Q: The target is a PadR family transcriptional regulator from Arthrobacter echini, possibly a single domain of it: MRTILRYVSDGAWPLQWIRACLELAVLGSVIEAPLHGYGIAQHLEGRGFGRLKGGSLYPVLARLENAGHVEAAWQQGDFGPSRKYYTITGAGRRYLTDGLTQWKALARALDPAEEL

The starting binder is a nanobody, numbered sequentially along its chain: QVQLVESGGGLAKPGGSLRLSCVATGTLSDIVDEGWYRQAPGKDRELVAEIFANGHKIYADSVKGRFTISRDDAKNAVYLQMSDLKSEDTAVYYCNINILVWSGGKKKIKQYWGQGTRVTVSS

Predicted starting complex, target first:
């Protein structure tokens, strides 16, 4: 029988919940201004999502970019490390708005006191 | 065009303090972040501290708890308060501003750098 490793999220919520909403969280982080990946990770940590590693964050950014919800903005050549900044698109803003509405509806559906 | 002027560098003893200032002039629209980098002899330029347009701040692990970044939007200024200085902090410190621009039909980040201010920490 294989041992199941347990790990504790260092965020405010269970890891499974964070994973399920991470696309929306990332979009929210760039709604007001572009951020690079490290800036997104730090922003989300400050909002209670815990410390995100590149292995968790960058696949989400790739999916959002492939879906047209964010765009890359590249630094023009200079000194220092090259960085990829992410800007939200119009489609990304709509996806975030719709997603937040659906998460609220899901929360209502989970509550046995709510009528459907 | 953006022009950055740094000041406040100099010589300090270990355990001492310095405050770096960077004043920006020119067309300052669509700033995405601003901050401080440093370059020691024979090393690559590295991030020290950064403040984003939304006010969030990040620091290199080596300076956390000792350095504080701040900005004054009315003066277009960015500051680095350096405390508990160590010999490893010896470097040229550069102010940096990143601006979102359209170029060639796509969004790009244009960087602006100051000329640098030297910080030397020695006993």
């Amino acid at each position: 029988m294989r041992t199941i490793l347990r790990y504790v999220s260092d965020g405010a919520w269970p890891l499974q919940w964070i994973r399920a909403c991470l696309e929306l969280a990332v979009l929210g982080s760039v709604i007001e201004a572009p951020l690079h990946g490290y800036g997104i990770a730090q922003h989300l940590e400050g909002r209670g999502f815990g410390r995100l590693k590149g292995g968790s964050l960058y696949p989400v950014l790739a999916r959002l970019e492939n879906a047209g919800h964010v765009e890359a903005a590249w630094q023009q050549g200079d000194f220092g490390p090259s960085r990829k900044y992410y800007t939200i698109t119009g489609a990304g803003r709509r996806y975030l708005t719709d997603g937040l509405t659906q998460w609220k509806a899901l929360a209502r559906a989970l509550d046995p006191a709510e009528e459907l | 065009q953006v022009q950055l002027v740094e000041s406040g560098g100099g010589l300090a003893k270990p355990g001492g303090s310095l405050r770096l200032s960077c004043v920006a002039t020119g067309t300052l629209s669509d700033i995405v972040d601003e901050g401080w980098y440093r370059q020691a002899p024979g090393k690559d330029r590295e991030l020290v501290a950064e403040i984003f347009a939304n006010g969030h701040k990040i620091y290199a692990d080596s300076v956390k708890g000792r350095f504080t970044i701040s900005r004054d939007d009315a003066k277009n200024a960015v500051y680095l308060q350096m405390s508990d200085l160590k010999s490893e902090d010896t470097a040229v410190y550069y102010c940096n501003i990143n601006i979102l621009v359209w170029s060639g039909g796509k969004k790009k980040i244009k960087q602006y750098w100051g000329q640098g201010t030297r910080v030397t920490v020695s006993s």

A: All structures and binding effects here are computed from modelled interfaces, and none is measured.

Q: What does D33Y/N54T do to the binder?

A: It is strongly disfavored by the calculation. In the starting design, Asp33 in CDR1 rests against the target's Tyr85 and hydrogen-bonds to it, while Asn54 in CDR2 only grazes the target. The variant has no reliable modelled pose. Tyrosine may be too bulky beside Tyr85, though the two replacements cannot be separated.

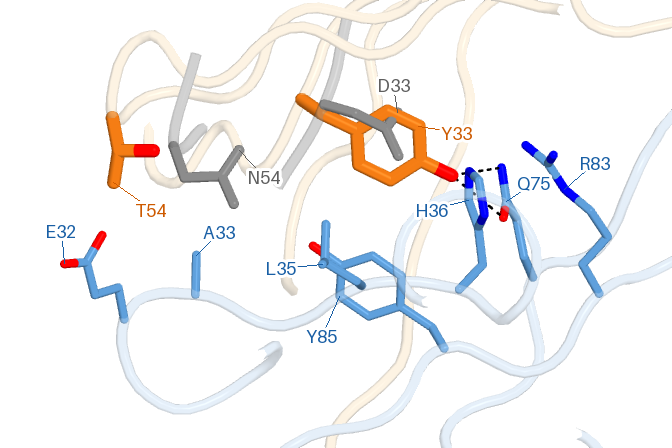
D33Y/N54T near the target's Leu35, His36 and Tyr85, with old side chains gray, new ones orange and target residues blue. Throughout, dashed lines are the polar contacts of just the one model drawn; the description keeps to bonds found in a majority of the models.

Q: How about K107Y/K110R, both in CDR3?

A: Predicted binding is essentially unchanged. Lys107 gives up a salt bridge with the target's Glu71, and the tyrosine lies against the target's Thr87 instead. Position 110 only brushes the target's Gln76, as lysine or arginine. The salt bridge seems dispensable, at least with new packing in its place. The starting design remains the current lead.

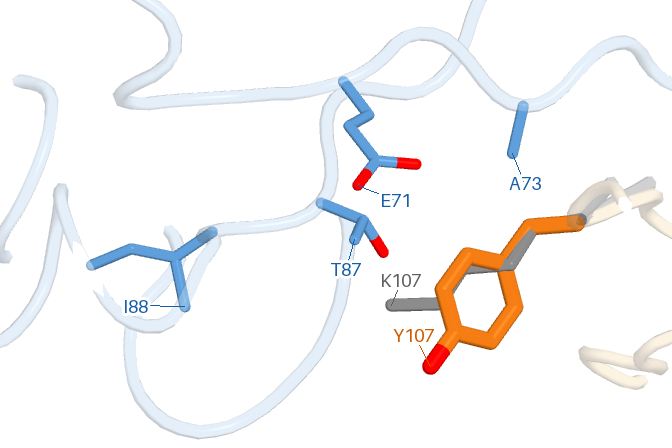
K107Y beside the target's Glu71, Ala73 and Thr87.

Q: And N54Y/S103T?

A: This is expected neither to help nor to hurt. Tyr54 reaches further than asparagine, meeting the target's Leu35 and His43 and hydrogen-bonding to the backbone of its Gly39. Position 103 in CDR3 has no lasting contact either way. The binder's Leu100 gains contact with the target's Pro34, but its Tyr37 loses a hydrogen bond to the target's Arg83. Gains and losses may cancel, and neither replacement is kept.

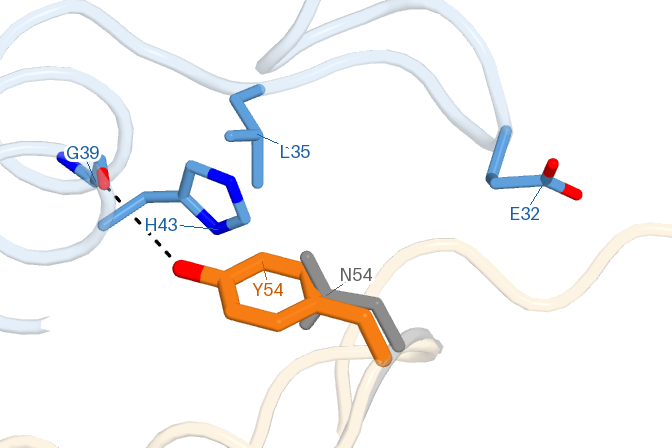
N54Y with the target's Leu35, Gly39 and His43.

Q: What happens with A53P/I109R?

A: Predicted binding is sharply reduced, and no dependable pose emerges. Ala53 in CDR2 hardly meets the target. Ile109 in CDR3, however, pairs its backbone with the target's strand at Trp74 and Gln76, and nestles against Ala73, Trp74, Gln75 and Tyr85 there. A long, charged arginine probably suits that spot poorly, and proline could also distort CDR2.

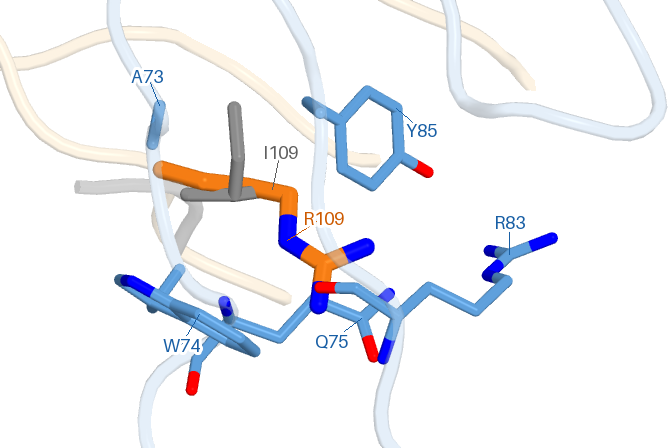
I109R laid onto the earlier design's pose, near the target's Ala73, Gln75 and Tyr85.

Q: What about D33S/I109E?

A: The calculation disfavors it heavily, and no convincing complex forms. Both original residues touch the target's Tyr85. Serine may be too short to keep the hydrogen bond of Asp33, while glutamate puts a charge where Ile109 offers a nonpolar surface.

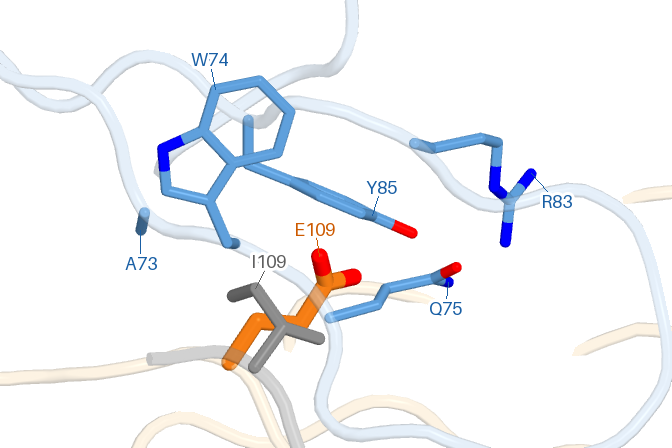
I109E laid onto the earlier design's pose, near the target's Gln75, Arg83 and Tyr85.

Q: How does I31V/K108I fare?

A: Predicted binding is improved, and this variant becomes the current lead. Position 31 in CDR1 makes no persistent contact before or after. Ile108 leans on the target's Gln76, as the lysine did, and the binder's Asn54 now settles against the target's Ala33. The contacts explain little. Isoleucine favors an extended backbone and might steady the neighboring strand pairing, but neither replacement is tested alone.

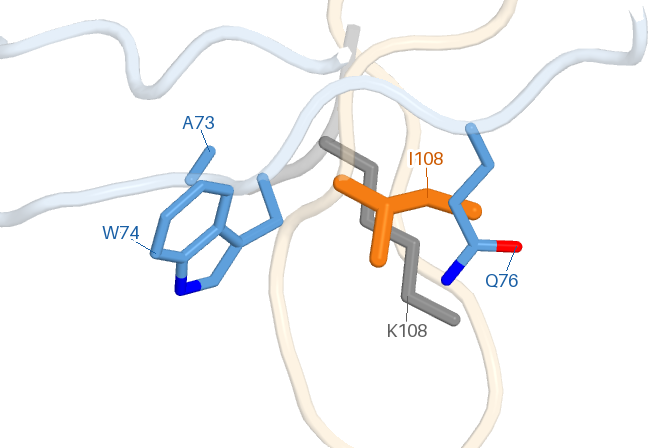
K108I next to the target's Trp74 and Gln76.

Q: What does D33F/F52A do on that background?

A: It is expected to hurt badly, with no trustworthy pose. Phe52 in CDR2 covers the target's Leu35, His36 and Gly39, where a loop runs into a helix. Alanine would leave that patch largely bare. Phenylalanine at 33 also adds bulk and cannot hydrogen-bond to the target's Tyr85, so either replacement could be responsible.

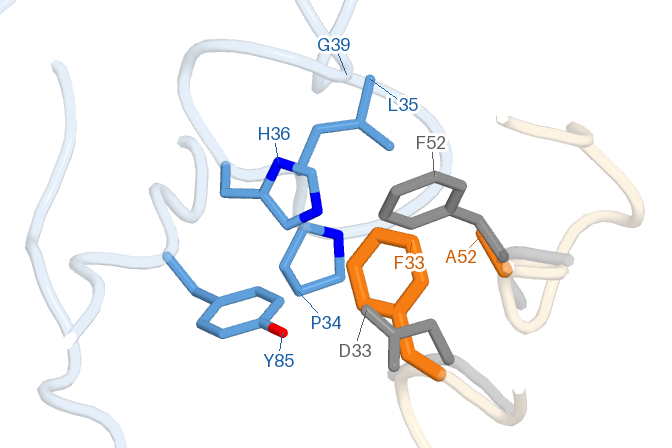
D33F/F52A with the target's Leu35, His36, Gly39 and Tyr85.

Q: And D33I/N54L?

A: Predicted binding is greatly reduced, and the binder cannot be placed with confidence. Asp33, bonded to the target's Tyr85, and Asn54, against the target's Ala33, both become nonpolar. Since position 54 accommodates even tyrosine in an earlier variant, the branched isoleucine at 33 is the likelier problem.

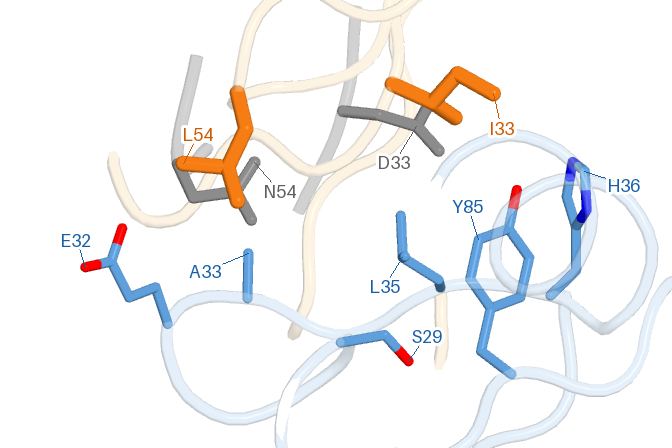
D33I/N54L near the target's Ala33, Leu35 and Tyr85.

Q: What about the neighboring pair V32L/D33A?

A: This variant is strongly disfavored by the calculation, although it keeps a pose. Leu32 touches the target's Pro34 and Tyr85, as valine does. Ala33 stays against Tyr85 without the hydrogen bond, and the binder's Lys64 comes near the target's Arg51, a like charge. The lost bond, that repulsion or a poorer fit of the larger leucine could each contribute.

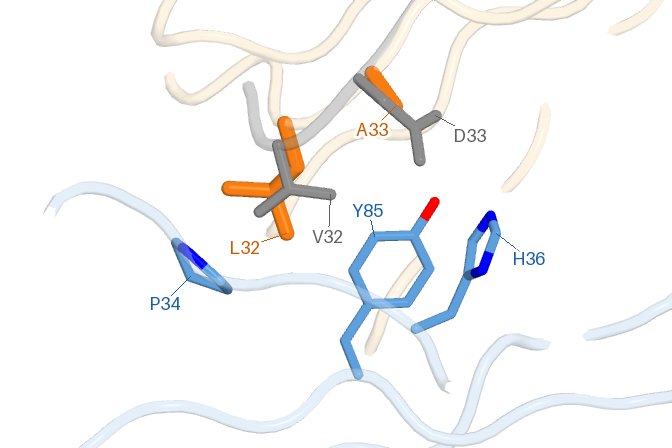
V32L/D33A beside the target's Pro34, His36 and Tyr85.

Q: How does D33Q/F52P compare?

A: It is expected to hurt. Gln33 hydrogen-bonds to the target's Arg83 and Tyr85, and the binder's Asn98 also bonds to Tyr85. But Pro52 retains only Leu35 from the target patch that phenylalanine covers. The binder's Asn54, Ile58 and Gln111 also lose contacts with the target's Ala33, Gln42 and Gln75, respectively. The new polar bonds apparently cannot make up for these losses.

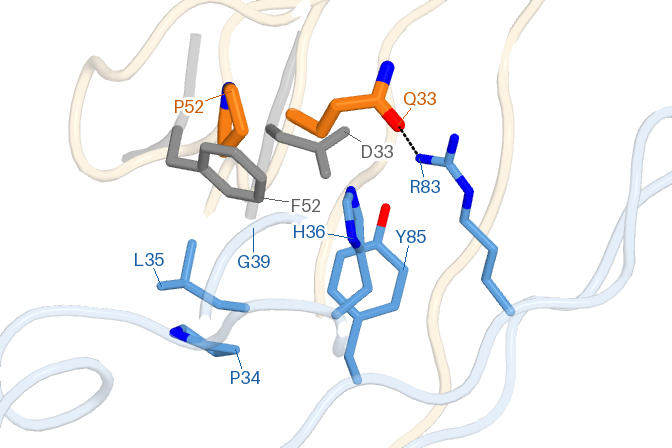
D33Q/F52P with the target's Leu35, His36, Arg83 and Tyr85.

Q: What comes of N98D/I109V?

A: Predicted binding stays about the same, so the current lead stands. Asp98 in CDR3 keeps the asparagine's hydrogen bond to the target's Gln75, and adds one to Tyr85 and a salt bridge with Arg83. Val109 preserves the backbone pairing and still meets the target's Gln75 and Tyr85, but no longer packs against Ala73 or Trp74. The binder's Gln111 loses its bond to Gln75. Valine appears tolerated, and the extra polar contacts bring no net gain.

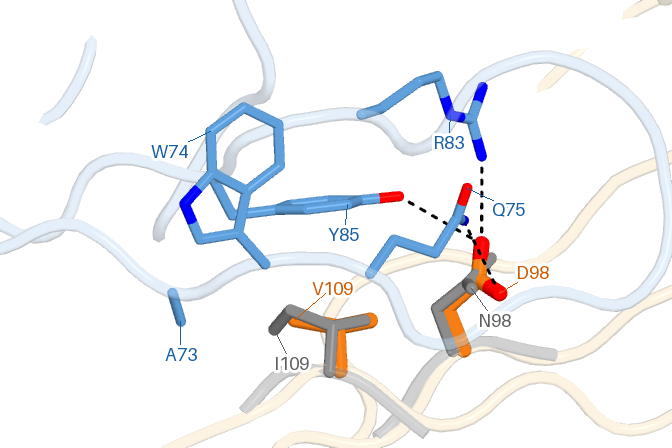
N98D/I109V near the target's Gln75, Arg83 and Tyr85.

Q: And D33E/I109N?

A: The calculation disfavors it by a wide margin and finds no reliable pose. Glutamate keeps the charge at 33 but reaches further, which may misplace it beside the target's Tyr85. Asparagine at 109 is polar and less inclined to form a strand, so it could weaken both packing and backbone pairing.

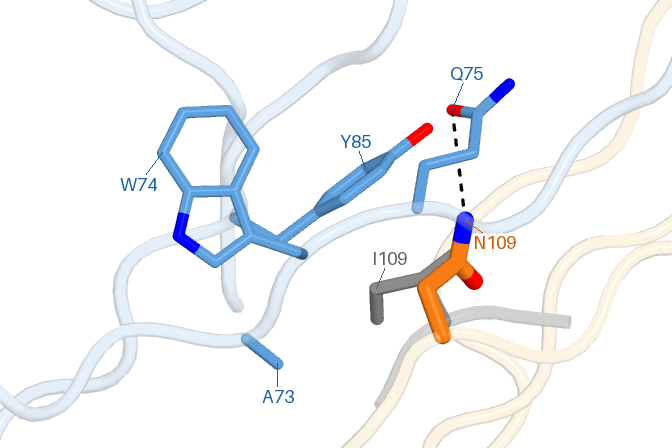
I109N beside the target's Ala73, Trp74, Gln75 and Tyr85.

Q: What does D33K/I108V do?

A: Predicted binding is severely reduced, again without a credible pose. Valine is a modest trim of Ile108, which rests on the target's Gln76. Lysine at 33 is more drastic, bringing a long, positive side chain near the target's Arg83, and is the more plausible cause.

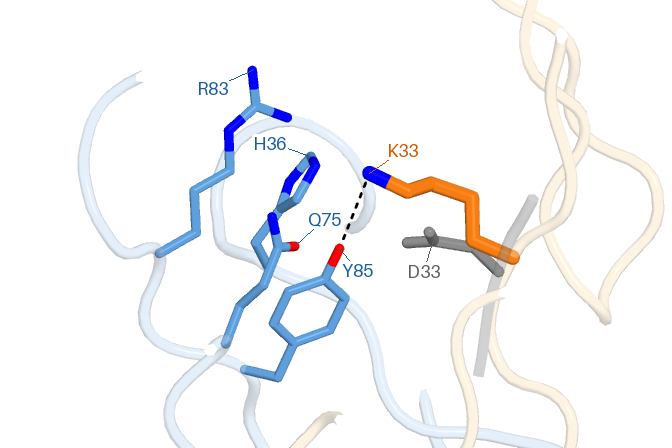
D33K near the target's His36, Arg83 and Tyr85.

Q: What about D33A/I109V?

A: It is favored by the calculation, and both replacements join the current lead. Ala33 sits against the target's Tyr85, and Val109 keeps the strand pairing and the contacts with Gln75 and Tyr85. The hydrogen bond from position 33 disappears, as do the binder's Glu50 salt bridge to the target's Arg83 and its Asn98 bond to Gln75.

The contacts alone don't explain the gain. Smaller side chains may let the surfaces settle together without the cost of burying an aspartate. Each replacement fares differently with another partner, so the credit belongs to the pair. The result does suggest that the V32L/D33A setback owes more to leucine than to the missing hydrogen bond.

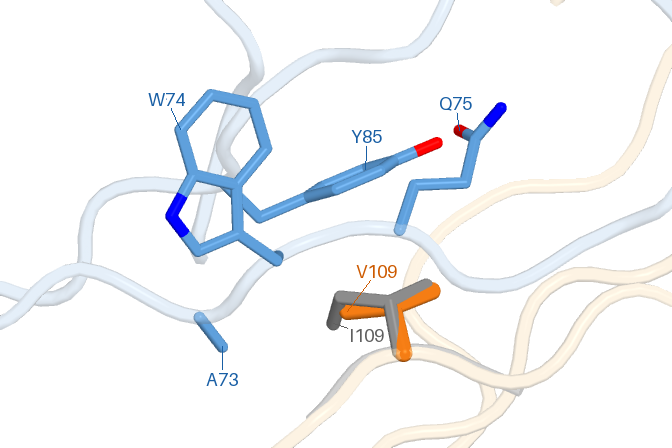
I109V with the target's Ala73, Trp74, Gln75 and Tyr85.

Q: How does N54G/H56F fare?

A: It is expected to help, and it becomes the current lead. In CDR2, His56 by now rests only on the target's His43, whereas Phe56 lies across both Gln42 and His43 on that helix. Gly54 only skims the target's Glu32 and Ala33, and the binder's Tyr59 loses a backbone hydrogen bond to Gln42. The nonpolar ring may cover the helix better, and glycine may ease the loop's turn, but their shares are unknown.

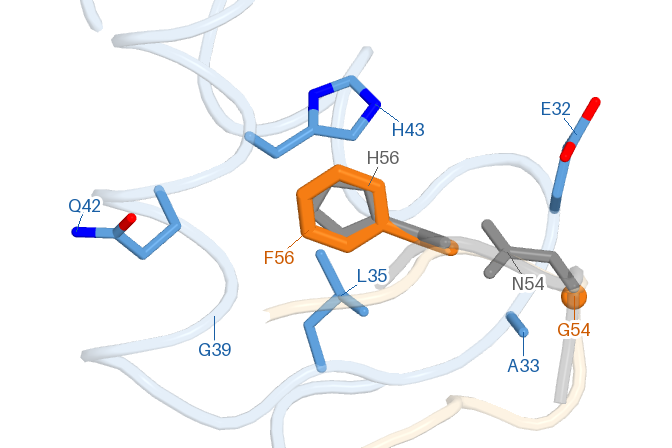
N54G/H56F near the target's Glu32, Ala33, Gln42 and His43.

Q: And F52H/F56M?

A: Predicted binding is much reduced. His52 keeps the phenylalanine's contacts with the target's Leu35, His36 and Tyr85, but not Gly39. Met56 spreads over the target's Leu35, Gly39, Gln42 and His43. The binder's Trp113 gains a hydrogen bond to the target's Asp78, while its Ala33 pulls away from Tyr85 and its Ile58 from Gln42. A polar ring and a flexible chain seem to fit less snugly than the phenylalanines, despite touching much of the same surface.

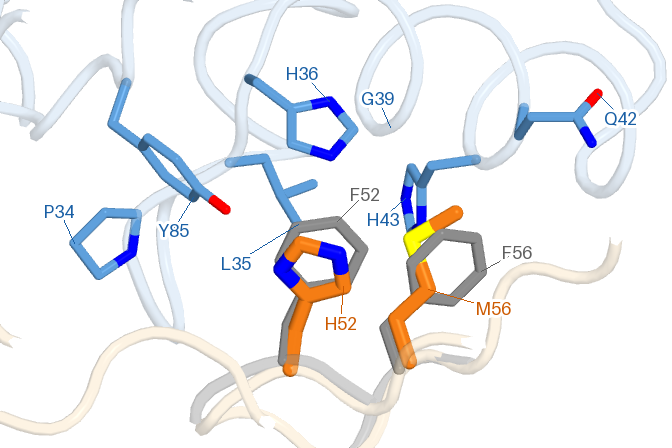
F52H/F56M with the target's Leu35, His36, Gly39, Gln42 and His43.

Q: What happens with F52I/V109T?

A: It is expected to hurt greatly, and no pose is well supported. Isoleucine lacks the flat face that Phe52 lays on the target's Leu35, His36, Gly39 and Tyr85. Threonine has valine's shape but puts a hydroxyl into the packing against the target's Gln75 and Tyr85. Either could be costly, and neither is kept.

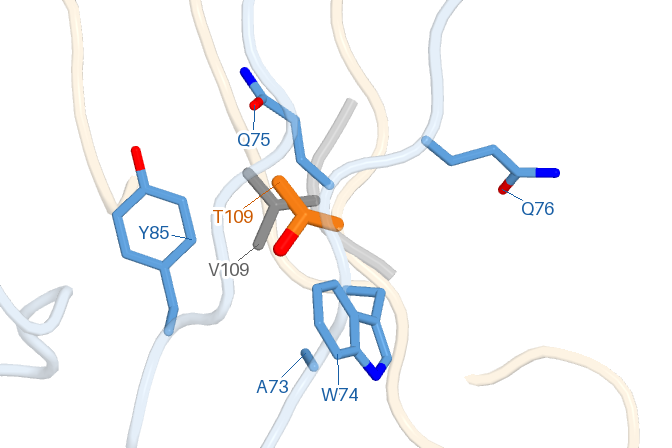
V109T beside the target's Trp74, Gln75, Gln76 and Tyr85.

Q: Which design is best overall?

A: The one carrying I31V/D33A/N54G/H56F/K108I/I109V. Its modelled interface is confident, and its predicted binding is greatly improved over the start.

Its sequence is: QVQLVESGGGLAKPGGSLRLSCVATGTLSDVVAEGWYRQAPGKDRELVAEIFAGGFKIYADSVKGRFTISRDDAKNAVYLQMSDLKSEDTAVYYCNINILVWSGGKKIVKQYWGQGTRVTVSS

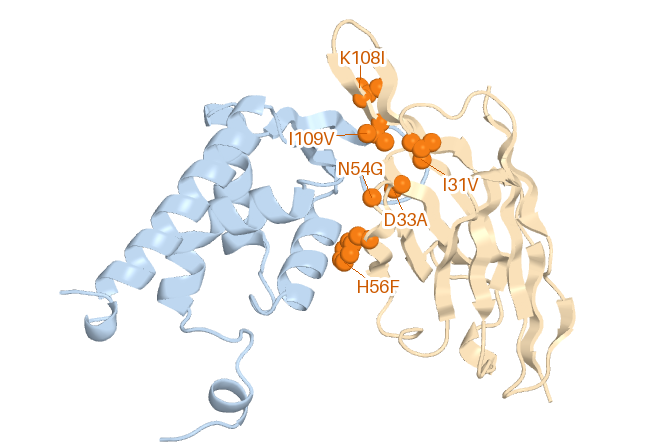
The whole final complex, with the target pale blue, the binder pale orange and side chains that differ from the start as orange spheres.

Q: What does this target want from a binder?

A: The predictions favor compact, nonpolar side chains around the target's Tyr85: Val32, Ala33 and Val109 on the binder. CDR3 pairs its backbone with the target's Trp74 and Gln76, with isoleucine at 108 and valine or isoleucine at 109.

In CDR2, they favor Phe52 over the target's Leu35, His36 and Gly39, and Phe56 against its Gln42 and His43, with glycine at 54 between them. In support, the binder's Glu50 bonds to the target's His36, Leu47 and Ile58 meet its Tyr38, and the framework's Arg45 and Trp113 rest on its Phe79.

They disfavor variants with large side chains at 33, leucine at 32, polar or charged residues at 109, or any of the tested substitutes for Phe52, although all this evidence comes from paired replacements. Close nonpolar fit appears to matter more here than added hydrogen bonds or salt bridges.